Q: The target is a bacterial cytidine deaminase: MEDELIQAAQEACKFSYSPYSNFSVGAAILTEDDQIFTGTNVENASLGLTMCAERVAVFNALSHGHRKFKLLAVYTPTDIPVYPCGACLQVISEFCDNLTIIIAWKRGKLRTTLNTLLTHPFRGEA

The starting nanobody, numbered sequentially along its chain, is: QVQLVESGGALVQPGGSLRLSCAASGFSVGLSVMRWYRQAPGKEREWVAAISRPDGTTTYEDSVKGRFTISRDDARNTVYLQMNSLKPEDTAVYYCAARVLRPTGPGHYSLSGMHWGQGTQVTVSS

The two are predicted to dock like this:
């Protein structure tokens, strides 16, 4: 099912709005009940308002009432792997303990986890 | 209704070649990850090859790399497995398989369980 999720992420990438960076990203998140929600990056002229593909996918799922996730795939049409930014990892950590994340690019894929990429998320406990 | 029908299995001599076909109905092979599996007598079913993404990215199990080629014809909704340099250890029932992505809304899909064909027998023997 990793490959189906990557394919959904890659399809979403085609709808990217990225005129400022020319850098397209697609994401797809798989829920525990085998629903897939996709997202792609939507840039803004005020770059701090840019929304990454991973957050669009997660918010898409959340707005449909899905809060339990099995897998996230992130696709970039690049020659090297590109990882989720810290902001996206922090947002994902609000809803997941240790999500498996598939990073896919033109030449391959790799498997990692949320806890590997963000070892000490902010929890607001202090 | 999803159906996968394999054909082309035969008895061939070692070193020979064979092309298997998988005709699909009820979904589009061009929008799905299509897979070949095989099951030798007394062994578990094992993955052989996959074709995914609109650009036709292919992957193979190590023992068949360079000898087997998966391809698809979107117009005929058919997937192929070209098998060259066949060996007695390639003797198995070969199965076509897929999980179907069904759109349920914008940026939203449901993912089916694995659908299997009935299989086609390949026998490599002198």

A: All structures and binding effects here are computed, not measured, and rest on a prediction model's assessment of the interface.

Q: What does Thr104→Leu do in the binder's CDR3?

A: Thr104 has no lasting contact with the target. The mutation is predicted to boost binding, so this variant becomes the parent sequence. Leu104 only grazes target Gln35, too little to explain the gain.

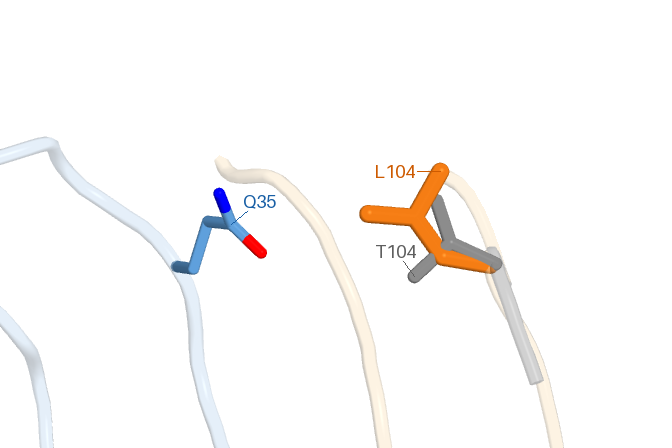
Thr104→Leu beside target Gln35, with the old side chain in gray, the new one in orange and the target in blue. These views use one predicted model apiece and draw its polar contacts as dashes; the text follows the consensus of the predictions, so the two can differ.

Q: What about Ser110→Arg in the same loop?

A: Ser110 lightly touches target Asp34 and Gln35. Predicted affinity is about the same, and the parent sequence stays. Arg110 brushes target Asp34 but forms no salt bridge, which may be why its charge adds nothing.

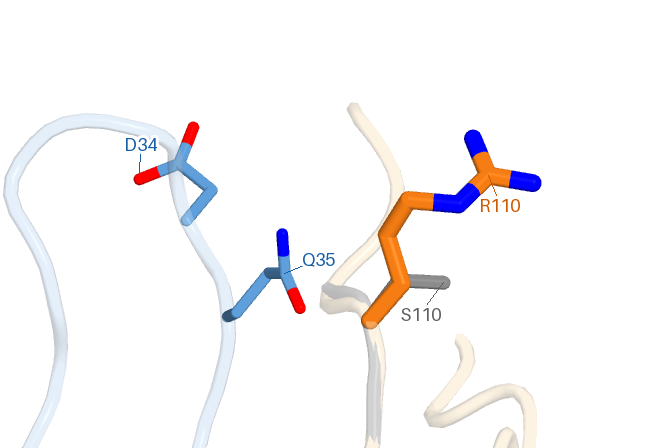
Ser110→Arg with target Asp34 and Gln35.

Q: How does Tyr109→Asn fare, also in CDR3?

A: Tyr109 lies against target Ile36 and Thr38, and its backbone hydrogen-bonds to that of Ile36. The variant is far inferior by the score and is dropped. The model cannot place it reliably on the target. A small polar amide probably cannot replace the ring's broad packing surface.

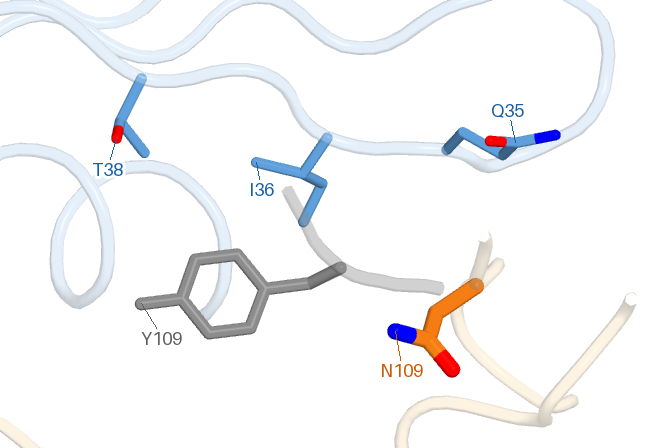
Tyr109→Asn laid onto the parent's pose, with target Gln35, Ile36 and Thr38.

Q: And Asp55→Gly in CDR2?

A: Asp55 just reaches target Gln10. The predicted effect is neutral, so the parent sequence is kept. Gly55 has no stable contact, suggesting that the aspartate's light touch contributes little.

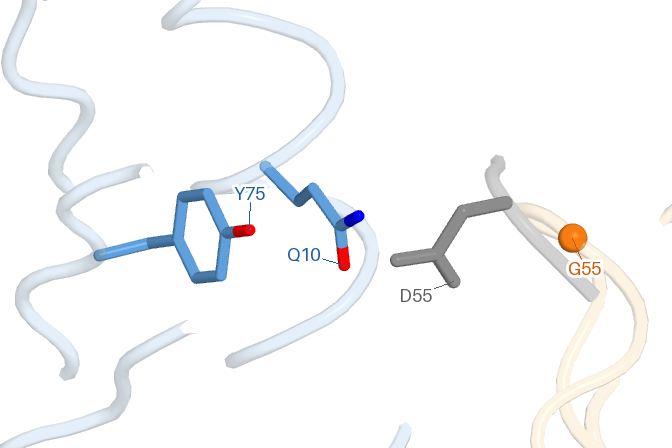
Asp55→Gly with target Gln10 and Tyr75.

Q: What happens with Arg53→Gly/His108→Ile/Ser110→Arg?

A: In CDR2, Arg53 rests on target Gln7 and hydrogen-bonds to it through its backbone, but sits near the like charge of target Lys14. In CDR3, His108 hydrogen-bonds to target Gln35 and leans on Phe37, while Ser110 skims target Asp34 and Gln35. Predicted affinity rises, and this becomes the parent sequence.

Gly53 keeps the backbone bond, Ile108 nestles against target Phe37 and His64, and Arg110 lies along target Gln35 and bonds to the backbone of Asp33. Elsewhere, binder Gly30 and Gly107 gain backbone hydrogen bonds to target Gln7 and Thr38, respectively. Binder Leu104 settles onto target Gln35, while binder Leu111 leaves target Ile36. Relief of charge repulsion and a better hydrophobic fit are both plausible causes. Neither is isolated, and Ser110→Arg alone is neutral.

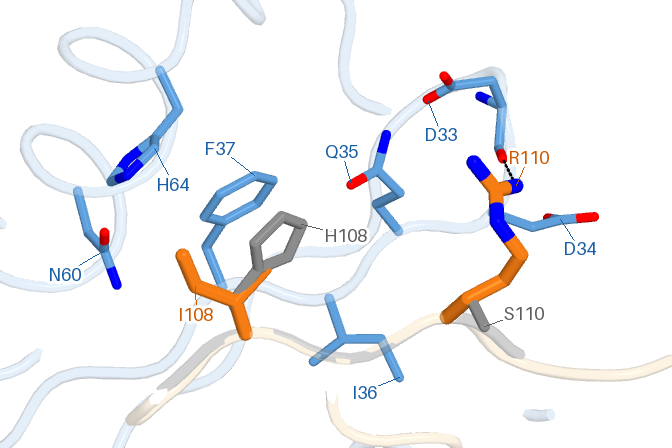
His108→Ile/Ser110→Arg with target residues including Asp33, Gln35, Phe37 and His64.

Q: What does Ser52→Asn do in CDR2?

A: Ser52 grazes target Gln7. The mutation is predicted to diminish binding and is not kept. Asn52 brushes target Gln7 and Gln10. Binder Pro54 gains packing against Gln7 and binder Asp55 a hydrogen bond to Gln10, but binder Gly30 loses its bond to Gln7. The larger side chain may shift the neighboring loops unfavorably.

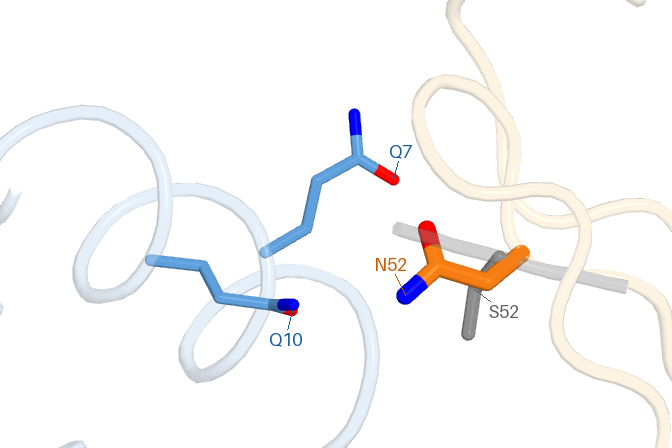
Ser52→Asn with target Gln7 and Gln10.

Q: How about Arg35→Lys/Pro54→Tyr/Leu104→His, one in each CDR?

A: Arg35 forms a salt bridge with target Glu4, Pro54 skims target Gln10, Glu11 and Lys14, and Leu104 rests on target Gln35. By the model, this variant is much less likely to bind, and it is set aside. No dependable bound arrangement emerges. Lysine might bridge less well or tyrosine might crowd the target helix, but the causes cannot be separated.

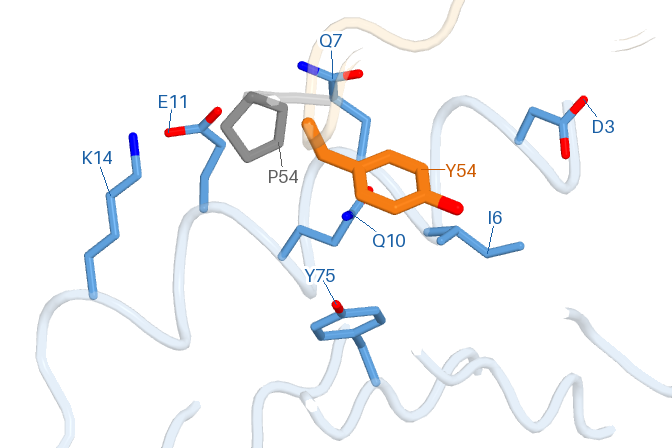
Pro54→Tyr laid onto the parent's pose, with target residues including Gln7, Gln10, Glu11 and Lys14.

Q: What is the effect of Gly53→Ala?

A: The backbone of Gly53 hydrogen-bonds to target Gln7. Predicted binding is essentially unchanged, so glycine stays. Ala53 touches Gln7 only lightly and binder Gly30 loses its bond there, while binder Leu101 gains contact with target Glu4. A methyl group seems to fit with some readjustment.

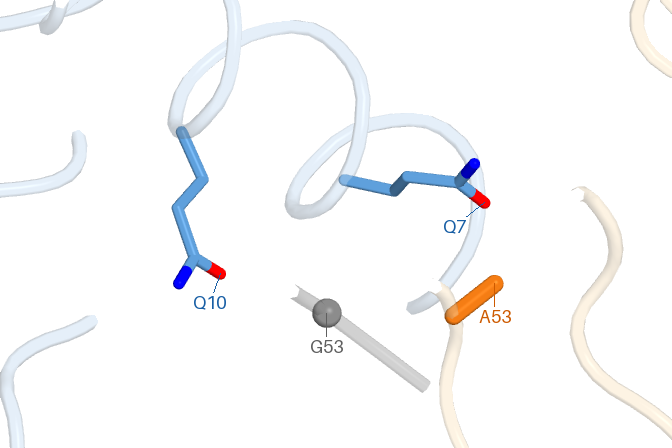
Gly53→Ala with target Gln7 and Gln10.

Q: And Tyr109→Ile?

A: Tyr109 covers target Ile36 and Thr38 and pairs with the Ile36 backbone. Predicted affinity falls, and tyrosine is retained. Ile109 preserves both interactions with Ile36 but misses Thr38. Binder Gly30, Leu104 and Gly107 also lose contacts with target Gln7, Gln35 and Thr38, respectively. Hydrophobic character alone appears insufficient without the ring's reach.

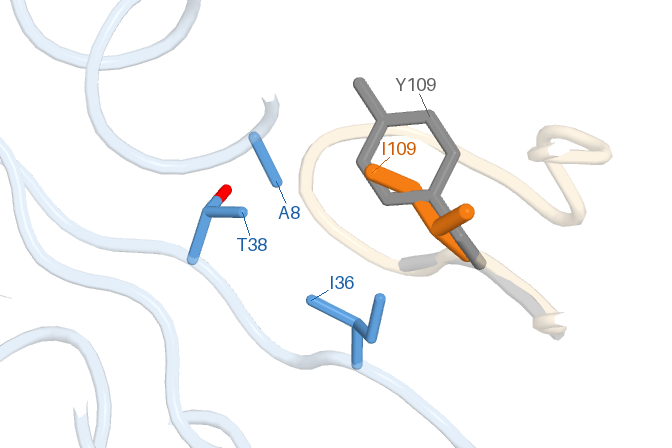
Tyr109→Ile with target Ala8, Ile36 and Thr38.

Q: What comes of Leu101→His/Arg110→Thr in CDR3?

A: Leu101 brushes target Glu4 and Ile36, and Arg110 contacts target Gln35 and bonds to the Asp33 backbone. The predicted effect is strongly negative, so neither mutation is kept. His101 sits against target Ala8, and Thr110 only grazes target Asp34. Binder Arg99 gains a salt bridge with target Glu4, while binder Leu111 regains target Ile36 but loses its backbone bond to Asp34. A polar ring in nonpolar surroundings or looser backbone pairing could be responsible.

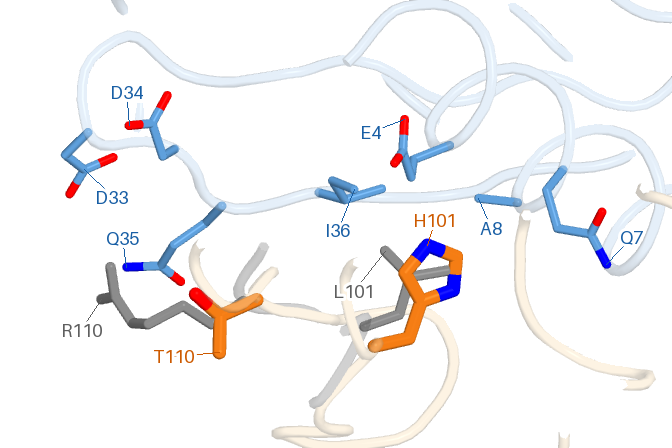
Leu101→His/Arg110→Thr with target residues including Glu4, Ala8, Asp33 and Asp34.

Q: How does Leu104→Gln compare with the parent sequence?

A: Leu104 lies against target Gln35. The two are about level by the score, and leucine stays. Gln104 has no persistent contact, so leucine's advantage over threonine probably does not come from touching Gln35.

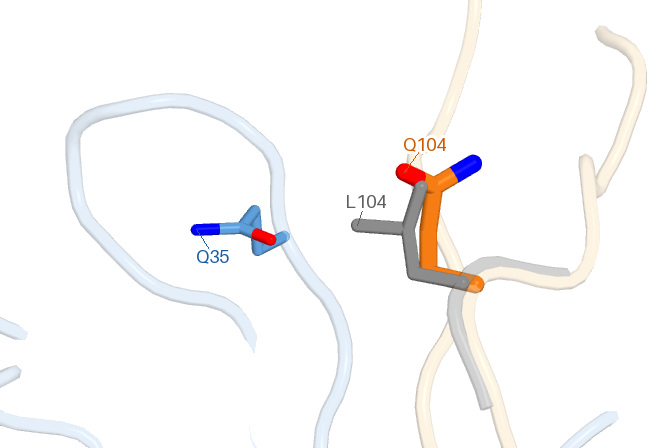
Leu104→Gln with target Gln35.

Q: What about Gly30→Arg/Pro54→Ile/Tyr109→Phe?

A: Gly30, in CDR1, bonds through its backbone to target Gln7. Pro54 skims target Gln10, Glu11 and Lys14, and Tyr109 holds target Ile36 and Thr38. The variant is inferior by the score and is dropped. Arg30 merely brushes Gln7, Ile54 presses on target Gln7 and Glu11, and binder Asp55 gains a hydrogen bond to target Gln10. Phe109 retains tyrosine's packing and backbone bond, hinting that the cost lies elsewhere, though phenylalanine is not assessed alone.

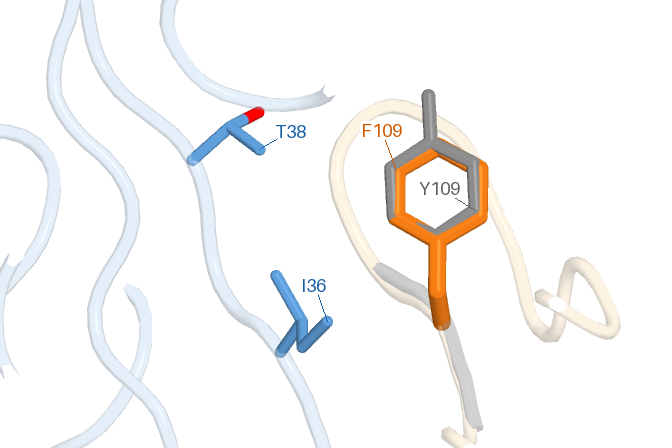
Tyr109→Phe with target Ile36 and Thr38.

Q: And Leu31→Arg/Pro54→Tyr/Ile108→Phe?

A: Leu31, in CDR1, grazes target Gln7 and Glu11. Pro54 lightly meets target Gln10, Glu11 and Lys14, and Ile108 sits on target Phe37 and His64. Predicted affinity falls sharply, and the parent sequence stands.

Arg31 makes a salt bridge with target Glu11 and a backbone bond to Gln7. Tyr54 spreads over target Gln7, Gln10, Glu11 and Lys14, and Phe108 adds target Gln35 to isoleucine's contacts. However, binder Leu104 and Arg110 lose their packing against Gln35, and binder Gly30 its bond to Gln7. The bulkier residues may displace their neighbors, but the contacts do not clearly explain so large a fall.

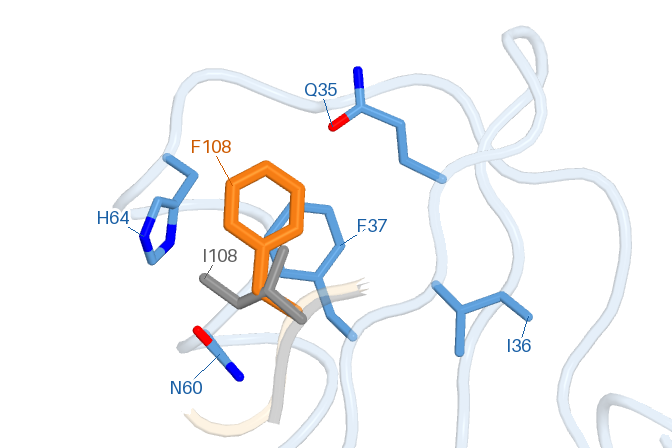
Ile108→Phe with target residues including Gln35, Phe37 and His64.

Q: What does Tyr109→Thr do?

A: Tyr109 spans target Ile36 and Thr38, its backbone bonded to Ile36. The mutation is predicted to diminish binding greatly and is rejected. Thr109 only skims target Gln35 and Ile36, the backbone pairing disappears, and binder Gly107 loses its hydrogen bond to target Asn60. A large nonpolar surface here probably helps hold CDR3 against the target strand.

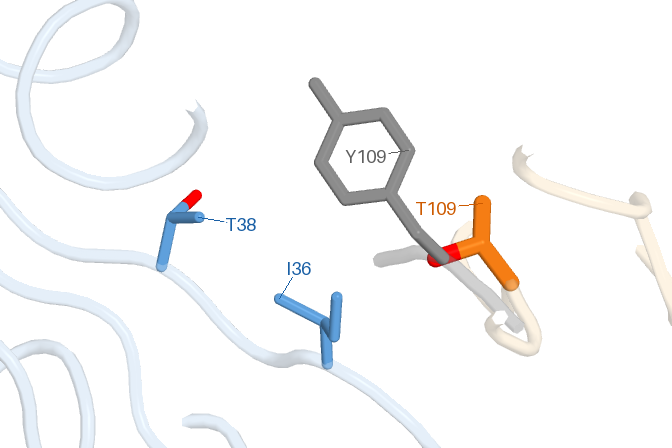
Tyr109→Thr with target Ile36 and Thr38.

Q: How does Asp55→Glu fare?

A: In this parent sequence, Asp55 has no regular partner on the target. Predicted affinity hardly moves, so aspartate remains. Glu55 finds no partner either, as might be expected of a side chain facing solvent.

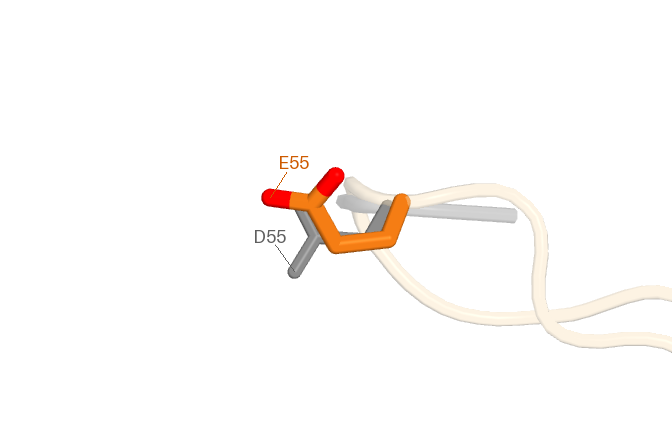
Asp55→Glu, with no target residue near enough to be drawn.

Q: What happens with Gly53→Ile?

A: Gly53 offers its backbone hydrogen bond to target Gln7. The variant is far less likely to bind, by the model, and is discarded. Ile53 presses against target Asp3 and Gln7, and binder Leu101 against target Gln7 and Ala8, but binder positions 53 and 30 lose their bonds to Gln7. Alanine loses those bonds without penalty and the long arginine can be accommodated, so the likelier problem is branching close to the backbone.

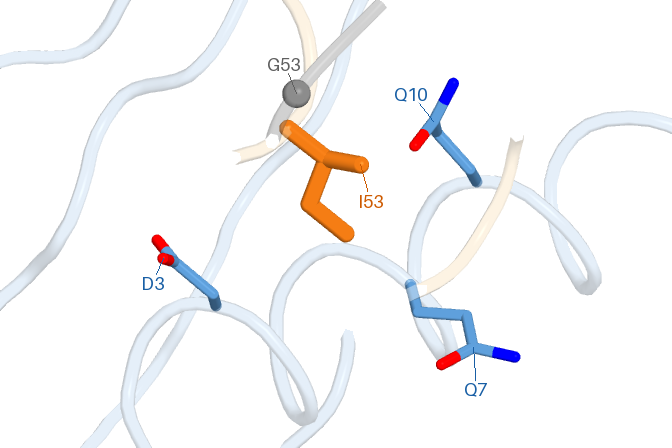
Gly53→Ile, with the old binder laid onto the new pose, beside target Asp3, Gln7 and Gln10.

Q: And Leu111→Tyr in CDR3?

A: Leu111 tucks against target Met1 and Glu4 and pairs with the backbone of Asp34. The predicted effect is strongly negative, so leucine stays. Tyr111 keeps those contacts, adds packing against target Asp34 and Ile36, and hydrogen-bonds to the Met1 backbone. Binder Leu101 also settles onto Ile36. These contacts do not account for the loss, although the ring may be too large to fit comfortably.

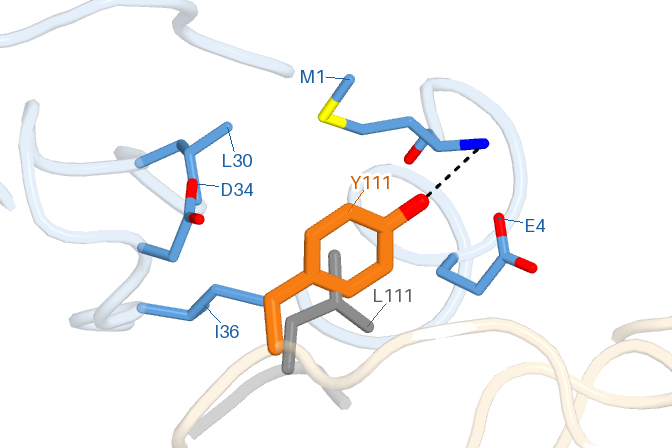
Leu111→Tyr with target residues including Met1, Glu4, Asp34 and Ile36.

Q: What does Ser32→Asn/Arg102→Ile do?

A: Ser32, in CDR1, grazes target Gln7, and Arg102, in CDR3, has no sustained target contact. The variant is superior by the score and becomes the parent sequence. Asn32 still only brushes Gln7, and Ile102 finds no steady partner. Binder Leu101 now rests on target Gln7, while binder Arg110 loses its packing against target Gln35. The benefit may be indirect, through loop shape, and cannot be assigned to either mutation.

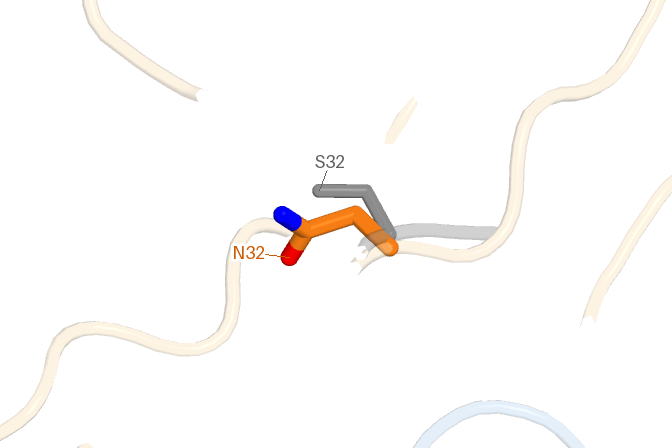
Ser32→Asn, with no target residue close enough to be shown.

Q: Which design is best overall?

A: It carries Ser32→Asn/Arg53→Gly/Arg102→Ile/Thr104→Leu/His108→Ile/Ser110→Arg, is far superior to the start by the score, and has a confidently predicted interface. Its sequence is: QVQLVESGGALVQPGGSLRLSCAASGFSVGLNVMRWYRQAPGKEREWVAAISGPDGTTTYEDSVKGRFTISRDDARNTVYLQMNSLKPEDTAVYYCAARVLIPLGPGIYRLSGMHWGQGTQVTVSS

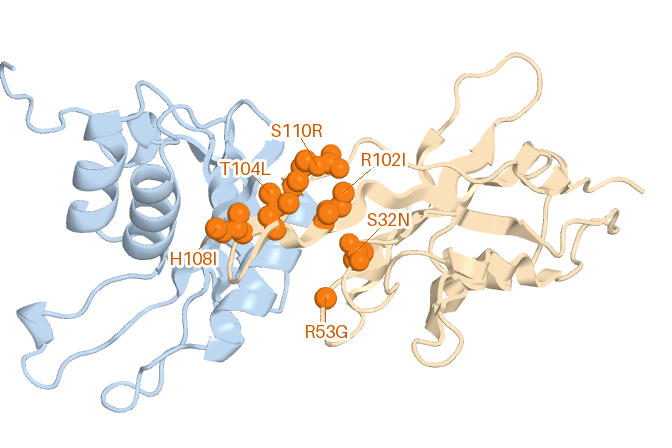
The whole final complex, with the target in pale blue, the binder in pale orange and the side chains that differ from the start as orange spheres.

Q: What does this target want from a binder?

A: The predictions favor a CDR3 laid along the target strand, with the backbones of binder Gly107, Tyr109 and Leu111 bonded to target Thr38, Ile36 and Asp34, respectively. Position 109 does best with tyrosine, which in the final design covers target Ala8, Ile36 and Thr38. Position 111 prefers leucine to tyrosine beside target Met1 and Glu4. Binder Ile108 appears to suit target Phe37 and His64, though that evidence comes from combined mutations.

On the target's first helix, the favored design meets Glu4 with a salt bridge from binder Arg35 and packing from binder Val33 and Arg99. Binder Gly53 and Leu101 engage target Gln7, and binder Pro54 rests on target Gln10 and Lys14. Glycine or alanine suits position 53, leucine or glutamine suits 104, and 55 tolerates both substitutions tried.

The predictions argue against small polar residues or isoleucine at binder position 109, isoleucine at 53, asparagine at 52 and tyrosine at 111. They also caution against adding bulk just to gain contacts, since several variants that make new ones have much lower predicted affinity.